# Editing a nanobody against a Thermoprotei plasmid stabilization protein

A surface that mixes oily and charged side chains poses an awkward chemical problem. A binder gains by covering the oily parts, but pays for stripping water from polar groups unless it offers them new partners. The site here, on a plasmid stabilization protein from Thermoprotei, was such a mixture, with leucine and isoleucine among lysine, arginine and glutamate.

The target sequence: MGCEIKLGRSAGKFLRKTSKDLAKRIHERLRGLSENPICEEKLKGRLKELCKTRVGSYRIAYQLKPCTIIVIDIGHRERFYEKLRHLLK

The starting binder, a 122-residue nanobody: EVQLVESGGGVVQPGGSLRLSCAASGFTFSDYSMYWYRQAAGIERELIASIANVGFINYVDSVKGRFTISRDNSENTMYLQMNSLRAEDTGLYYCAAAKNFLLPSPRTKLYWGQGTLVTVSS

Computed backbone of the complex, before any changes:
Amino acid sequence: MGCEIKLGRSAGKFLRKTSKDLAKRIHERLRGLSENPICEEKLKGRLKELCKTRVGSYRIAYQLKPCTIIVIDIGHRERFYEKLRHLLK
Amino acid sequence: EVQLVESGGGVVQPGGSLRLSCAASGFTFSDYSMYWYRQAAGIERELIASIANVGFINYVDSVKGRFTISRDNSENTMYLQMNSLRAEDTGLYYCAAAKNFLLPSPRTKLYWGQGTLVTVSS
């Protein structure tokens, strides 16, 4: 039994639009994270309160709270940081 | 007021089928992830199937291939089609809901229905 996973608006919109195959892969990564809730990679600068994990060429930004993972955004590696900076502005 | 009302439970022979429904009201149904739990006598409720508000579906191993969860957002209703029923499927079946959760935990506050009884016996 793992920690809860909440979806922010941007992450939810991404999952609704993306292919079923990518959505499944993202879900499995998040399931693994719920069972081992760590900050895999801490972001820098203005984003230092966020963590990152990866699924292929896509990145998942999340906040780690006591037994709660809040998924802020999901995006392609090439525009991940720019998109996230605009979302959190 | 949030309400979840299960229906479709009953008595069926082993190998039979039942379709459960969970009618929801009092919230924007499409924003909620929906769950089926079951409770056998003397045992805590167990999550058996889930369908996220983003459409992702999951089952526990004991029901995979036999049960199918689905939802109809236009009718605010979730379903559980149960095929190839076994005596060990007997129990009280609850629907549950949480807003914007992909995965719940034991501490997640869920909305609950009152349950519908499924009895599998010959």
């Amino acid at each position: 039994m793992g920690c809860e996973i909440k979806l922010g608006r941007s992450a939810g919109k991404f999952l609704r639009k993306t292919s079923k195959d990518l959505a499944k892969r993202i879900h499995e990564r998040l399931r693994g994270l719920s069972e081992n809730p760590i900050c895999e990679e801490k972001l820098k600068g203005r984003l230092k309160e966020l963590c990152k994990t990866r699924v292929g060429s896509y990145r998942i930004a999340y906040q780690l709270k006591p037994c709660t993972i809040i998924v802020i955004d999901i995006g392609h590696r090439e525009r991940f940081y720019e998109k996230l900076r605009h979302l959190l502005k | 007021e949030v309400q979840l009302v299960e229906s479709g439970g009953g008595v069926v022979q082993p190998g039979g089928s039942l379709r459960l429904s969970c009618a929801a009201s009092g919230f924007t149904f499409s924003d909620y992830s929906m769950y089926w739990y079951r409770q056998a006598a003397g045992i805590e409720r167990e999550l058996i199937a889930s369908i996220a508000n983003v459409g992702f579906i999951n089952y526990v191993d004991s029901v995979k291939g036999r049960f199918t969860i689905s939802r109809d957002n236009s009718e605010n209703t979730m379903y559980l089609q149960m095929n190839s029923l076994r005596a060990e499927d007997t129990g009280l079946y609850y629907c549950a809901a949480a807003k914007n959760f992909l995965l719940p935990s034991p501490r997640t506050k869920l909305y609950w229905g009152q349950g519908t009884l499924v009895t599998v016996s010959s």

A script chose the edits and applied them to the best design so far. Nothing was measured at the bench, and every structure and outcome here was computed. Residues are numbered sequentially along each chain rather than by an antibody scheme, and CDR1, CDR2 and CDR3 are the nanobody's binding loops.

Mutant 1. The model said that F101→L, in CDR3, greatly strengthened the interface. The starting nanobody could not be placed reliably on the target, whereas this mutant settled with L101 against the target's E4. A smaller, more flexible side chain may have let the loop fit, though there were no trustworthy earlier contacts to compare. The edit was kept.

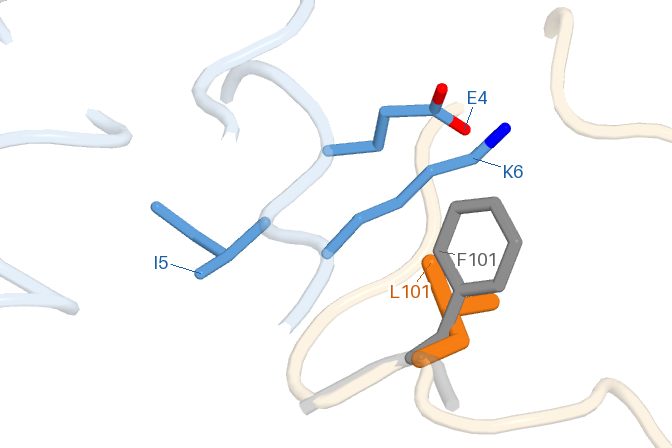
F101→L beside target E4, I5 and K6, with the old side chain in gray, the new one in orange and target residues in blue. The close-ups each come from a single predicted structure, whose polar contacts are dashed; only those that persist from model to model count as bonds in the text.

Mutant 2. With L103→F, also in CDR3, predicted affinity improved. Leucine had lain against the target's I5 and R31, with its backbone hydrogen-bonded to that of I5. Phenylalanine preserved all this and also reached the target's H27 and L30, suggesting that the broad ring better filled the space between strand and helix. It was carried forward.

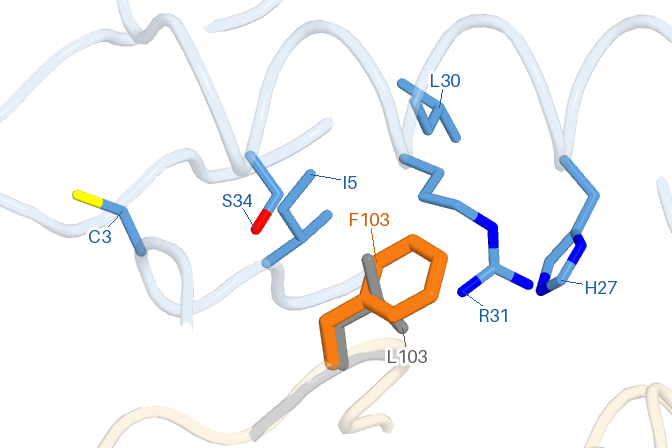
L103→F with target C3, I5, H27, L30, R31 and S34.

Mutant 3. When N53→F in CDR2 and L102→I in CDR3 were modeled together, the complex was stabilized. N53 had only grazed the target's R16, while F53 found a nonpolar partner in target L7. I102 retained the backbone bond to target I5 and the packing with I5 and L7, but let go of H27 and L30. Elsewhere, binder F103 gained target S34, and binder V54 lost target R16. Covering L7 plausibly helped, but neither edit could be credited alone. Both were kept.

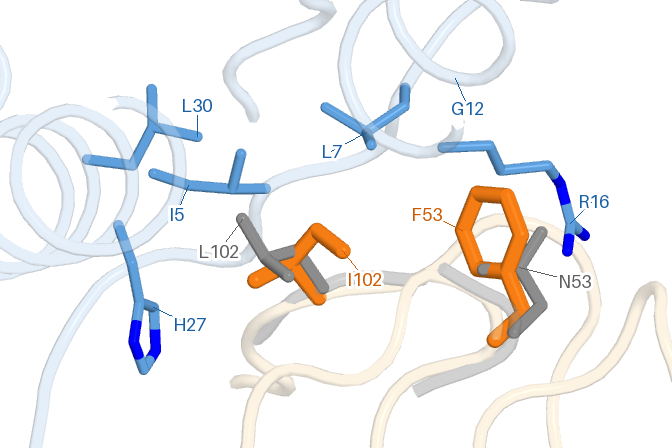
N53→F and L102→I with target I5, L7, G12, R16, H27 and L30.

Mutant 4. According to the model, L101→G with F103→L greatly weakened the interface. Glycine gave up a light touch on the target's E4. Leucine at 103 held on to target I5 but lost H27, L30, R31 and S34, and binder S105 slipped off target C3. Losing the helix contacts probably mattered, as mutant 2 suggested, and glycine may also have loosened CDR3. The pair was discarded.

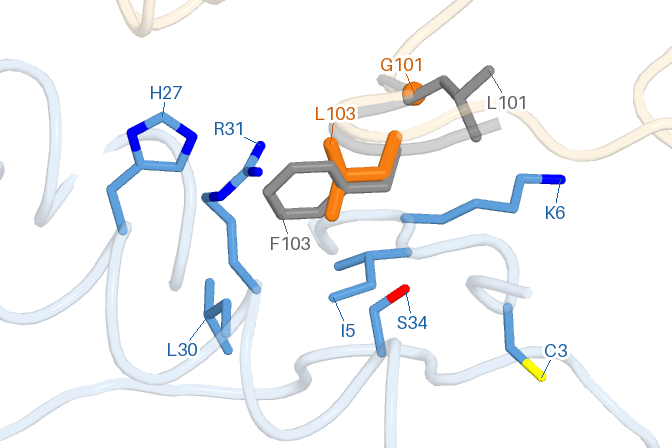
L101→G and F103→L with target C3, I5, K6, H27, L30, R31 and S34.

Mutant 5. Next came P104→H with S105→Y in CDR3, and predicted affinity fell sharply. P104 had brushed the target's G2 and E4, and histidine brushed only G2. S105 had nestled against target C3 and E4, while tyrosine exchanged C3 for C67. A bulky ring may have suited that spot poorly, although the two effects could not be separated. Neither edit was kept.

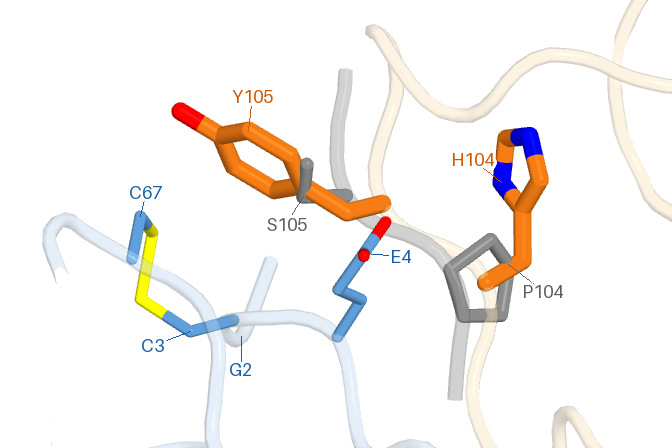
P104→H and S105→Y with target G2, C3, E4 and C67.

Mutant 6. When L101→I was modeled, the complex was essentially unaffected. Isoleucine rested more fully on the target's E4 and K6, which leucine had only skimmed in the best design so far, and binder T108 gained packing against E4. Extra nonpolar contact with these charged residues apparently earned little, and L101 stayed.

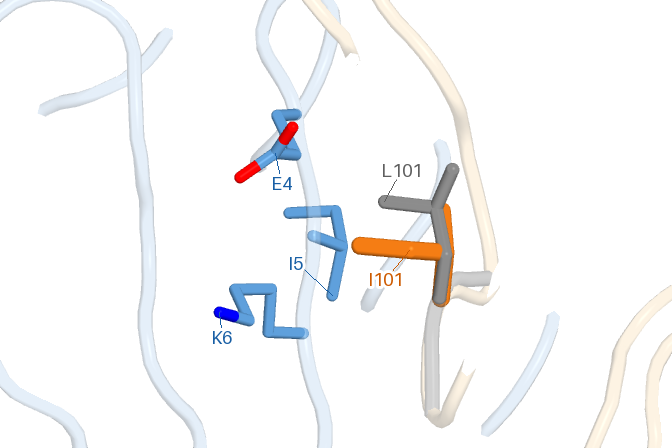
L101→I with target E4, I5 and K6.

Mutant 7. The model indicated that T108→L, in CDR3, weakened the interface severely. Threonine had made a hydrogen bond to the target's E4, whereas leucine, which has no hydroxyl, hardly reached it. Binder S105 also lost contact with target C3. The glutamate seemed to need a polar partner here, and T108 was retained.

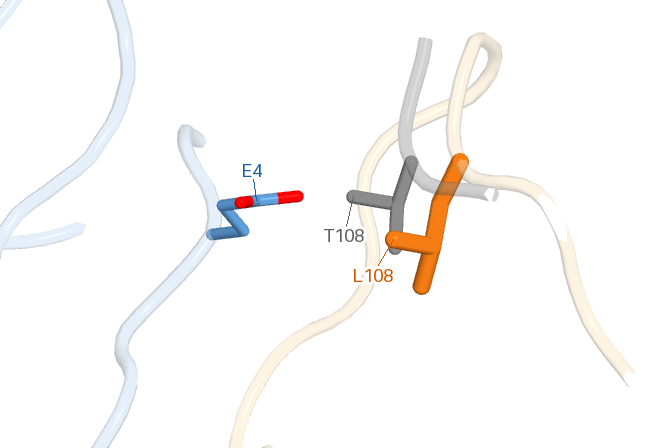
T108→L with target E4.

Mutant 8. After F53→E, predicted affinity worsened. The CDR2 ring had covered the target's L7, but glutamate made only glancing contact, and the backbone hydrogen bond from binder S30 to target R16 disappeared. A charged group is a poor match for leucine, which likely explained part of the loss. F53 stayed.

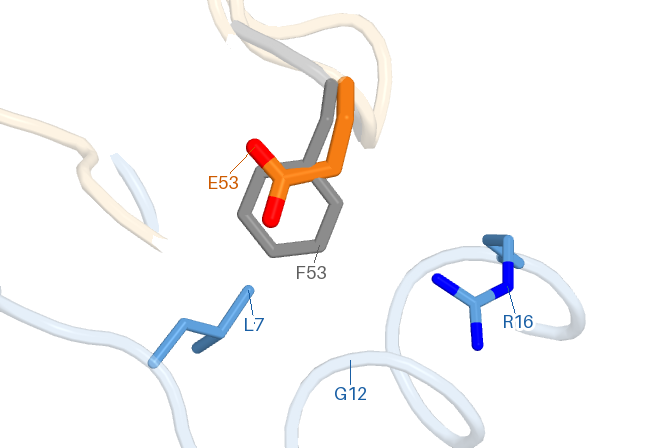
F53→E with target L7, G12 and R16.

Mutant 9. Modeling N58→S, in CDR2, left the complex about as stable as before. Asparagine had hydrogen-bonded to the target's H27 and R31, and the shorter serine reached only R31. The bond to H27 therefore looked dispensable, perhaps because water could replace it. The edit was not adopted.

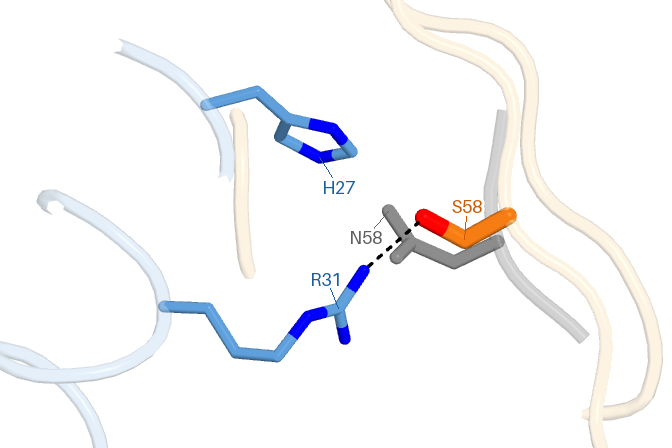
N58→S with target H27 and R31.

Mutant 10. The model said that F103→W made the interface far weaker. Tryptophan kept the backbone bond to the target's I5 and the packing with I5, R31 and S34, even adding a hydrogen bond to S34. However, it lost target H27 and L30. The larger ring probably could not sit as phenylalanine had, and F103 remained.

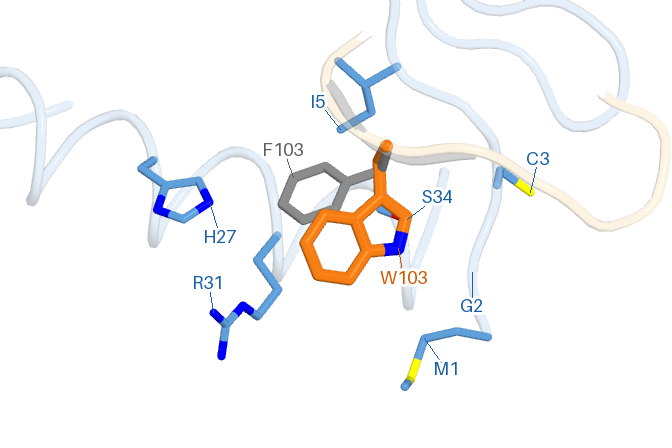
F103→W with target M1, G2, C3, I5, H27, R31 and S34.

Mutant 11. With I57→Q in CDR2 and S105→H in CDR3, predicted affinity dropped steeply. Position 57 scarcely met the target's H27 before or after. Histidine at 105 stayed on target E4 but traded C3 for C67, as tyrosine had. That echo cast suspicion on bulk at 105 without clearing the glutamine. Both edits were dropped.

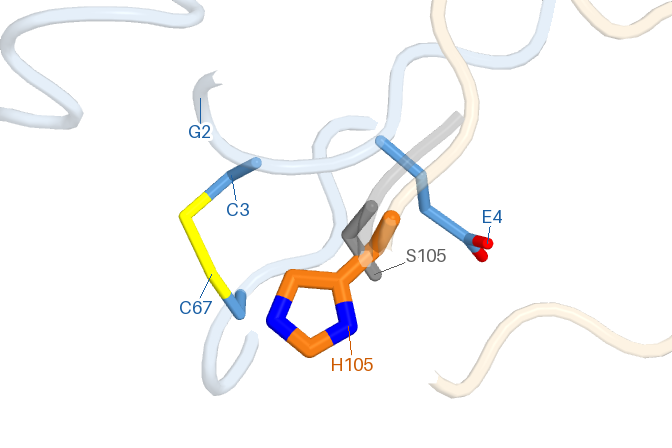
S105→H with target G2, C3, E4 and C67.

Mutant 12. When S30→E was modeled in CDR1, the stability of the complex hardly changed. Both residues hydrogen-bonded to the target's R16 through the binder's backbone, which probably explained why the side chain mattered so little. The negative charge formed no salt bridge with that arginine, and S30 stayed.

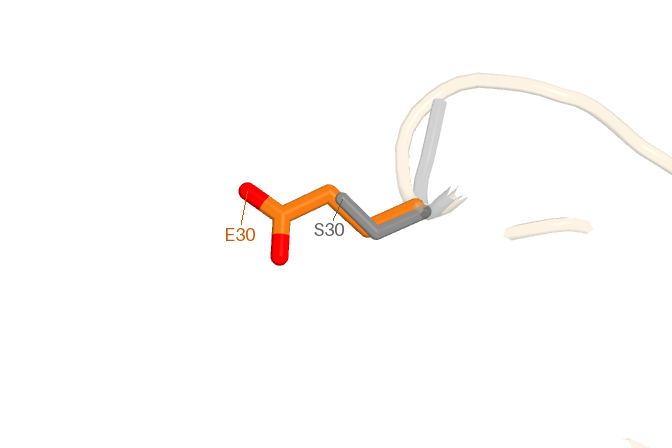
S30→E, with no target residue near enough to be drawn.

Mutant 13. In the model, P104→R strengthened the interface. Proline had lightly touched the target's G2 and E4, and arginine extended this faint contact to M1 and C3. Meanwhile, binder N58 lost its hydrogen bond to target H27. These contacts did not clearly explain the gain. The mutant became the best design so far.

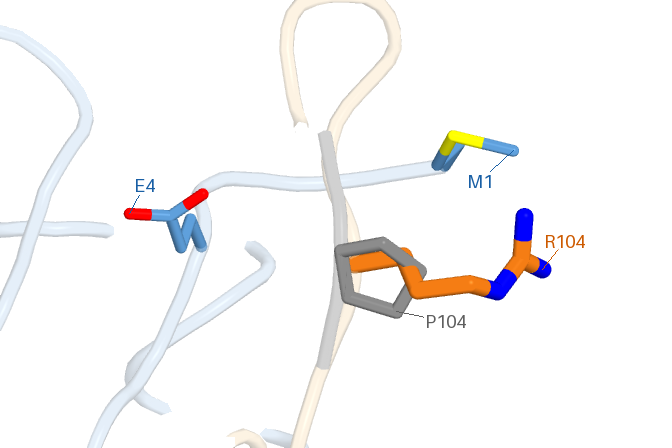
P104→R with target M1 and E4.

Mutant 14. S105→H was then tried alone, and predicted affinity declined. This time histidine preserved serine's contacts with the target's C3 and E4 while adding C67, so losing C3 could not be the whole trouble with rings at this position. Crowding was a plausible cause, though the contacts did not establish it. S105 was retained.

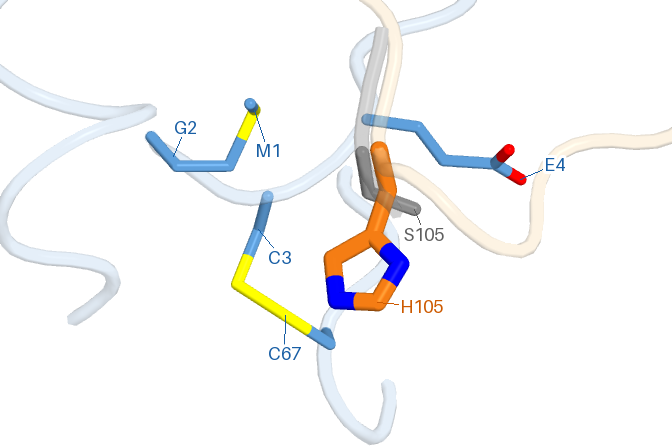
S105→H with target M1, G2, C3, E4 and C67.

Mutant 15. With F56→Y in CDR2, the modeled complex was about equally stable. Either ring lay against the target's L15, A23 and H27, and tyrosine added a hydrogen bond to the backbone of A23. That bond may only have repaid the cost of taking the hydroxyl out of water. F56 stayed.

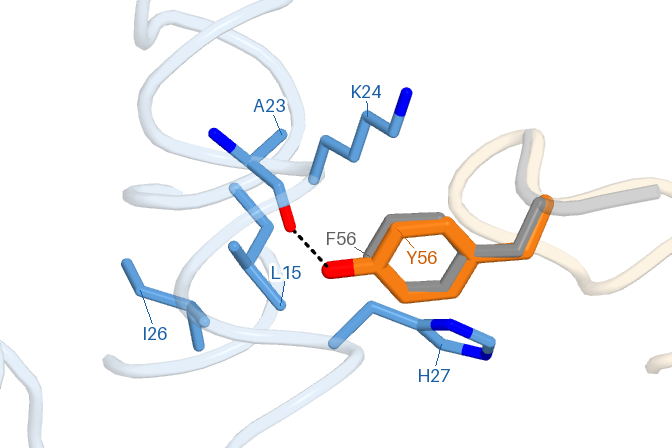
F56→Y with target L15, A23, K24, I26 and H27.

Mutant 16. The model said that P106→Y, in CDR3, left the interface about as strong. Proline had rested on the target's M1, while tyrosine only grazed it. Chain ends are often mobile, so this contact may have been worth little. The edit was not carried forward.

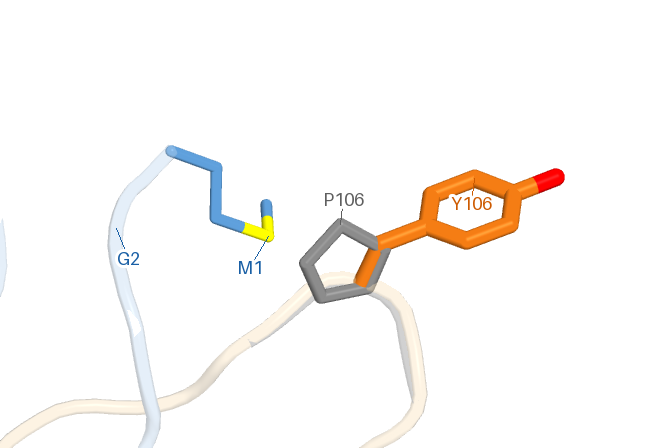
P106→Y with target M1 and G2.

Mutant 17. F103→W returned, now alongside R104, and predicted affinity was much worse. Tryptophan kept the backbone bond to the target's I5 and the packing with I5, H27, L30 and R31, and it hydrogen-bonded to the backbone of H27. It lost target S34, however, and binder V54 came away from target L7. In both attempts the larger ring had surrendered part of phenylalanine's footprint, suggesting a size limit. The edit was rejected.

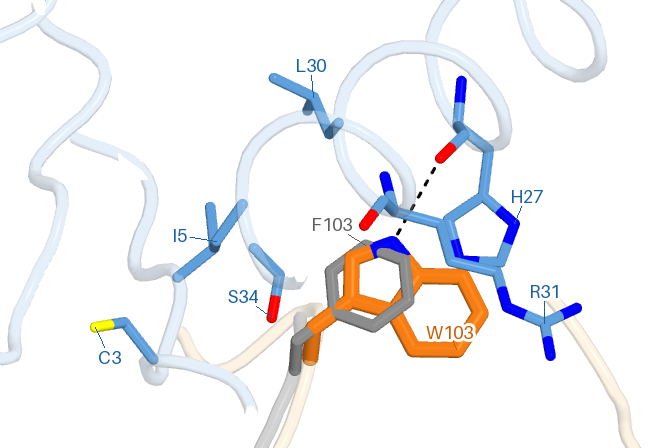
F103→W with target C3, I5, H27, L30, R31 and S34.

Mutant 18. When F56→L was modeled, the complex was strongly destabilized. Leucine still met the target's H27 but no longer reached L15 or A23, and binder V54 lost target L7. Since tyrosine had been tolerated, spanning this patch appeared to take the reach of an aromatic ring. F56 was kept.

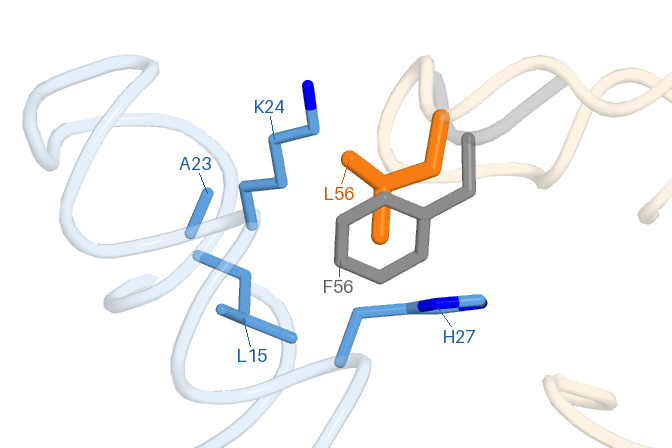
F56→L with target L15, A23, K24 and H27.

The best design overall was mutant 13, which carried N53→F, F101→L, L102→I, L103→F and P104→R. It had a confidently modeled interface and was predicted to bind far better than the starting nanobody.

Its sequence: EVQLVESGGGVVQPGGSLRLSCAASGFTFSDYSMYWYRQAAGIERELIASIAFVGFINYVDSVKGRFTISRDNSENTMYLQMNSLRAEDTGLYYCAAAKNLIFRSPRTKLYWGQGTLVTVSS

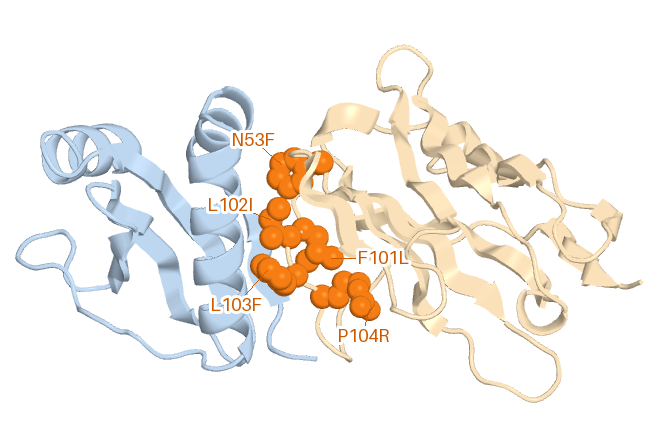
The whole final complex, with the target in pale blue, the binder in pale orange and the side chains that differ from the start as orange spheres.

The predictions favored a binder that paired CDR3 with the target's strand, backbone to backbone, joining N100 to target L7, and I102 and F103 to target I5. Phenylalanine at 103 bridged from that strand to the helix better than leucine or tryptophan. Around it, the model preferred leucine or isoleucine at 101, a small serine at 105 and a hydrogen-bonding threonine at 108 facing target E4. Arginine beat proline at 104, for unclear reasons.

In CDR2, the predictions favored nonpolar cover, with F53 on target L7, the unedited V54 on target L7, G12 and L15, and phenylalanine or tyrosine at 56 across target L15, A23 and H27. Binder positions 30, 58 and 106 tolerated the replacements tried. The choices to avoid were glutamate at 53, leucine at 56 or 108, a ring at 105 and tryptophan at 103, where an added hydrogen bond did not make up for what seemed a poorer fit.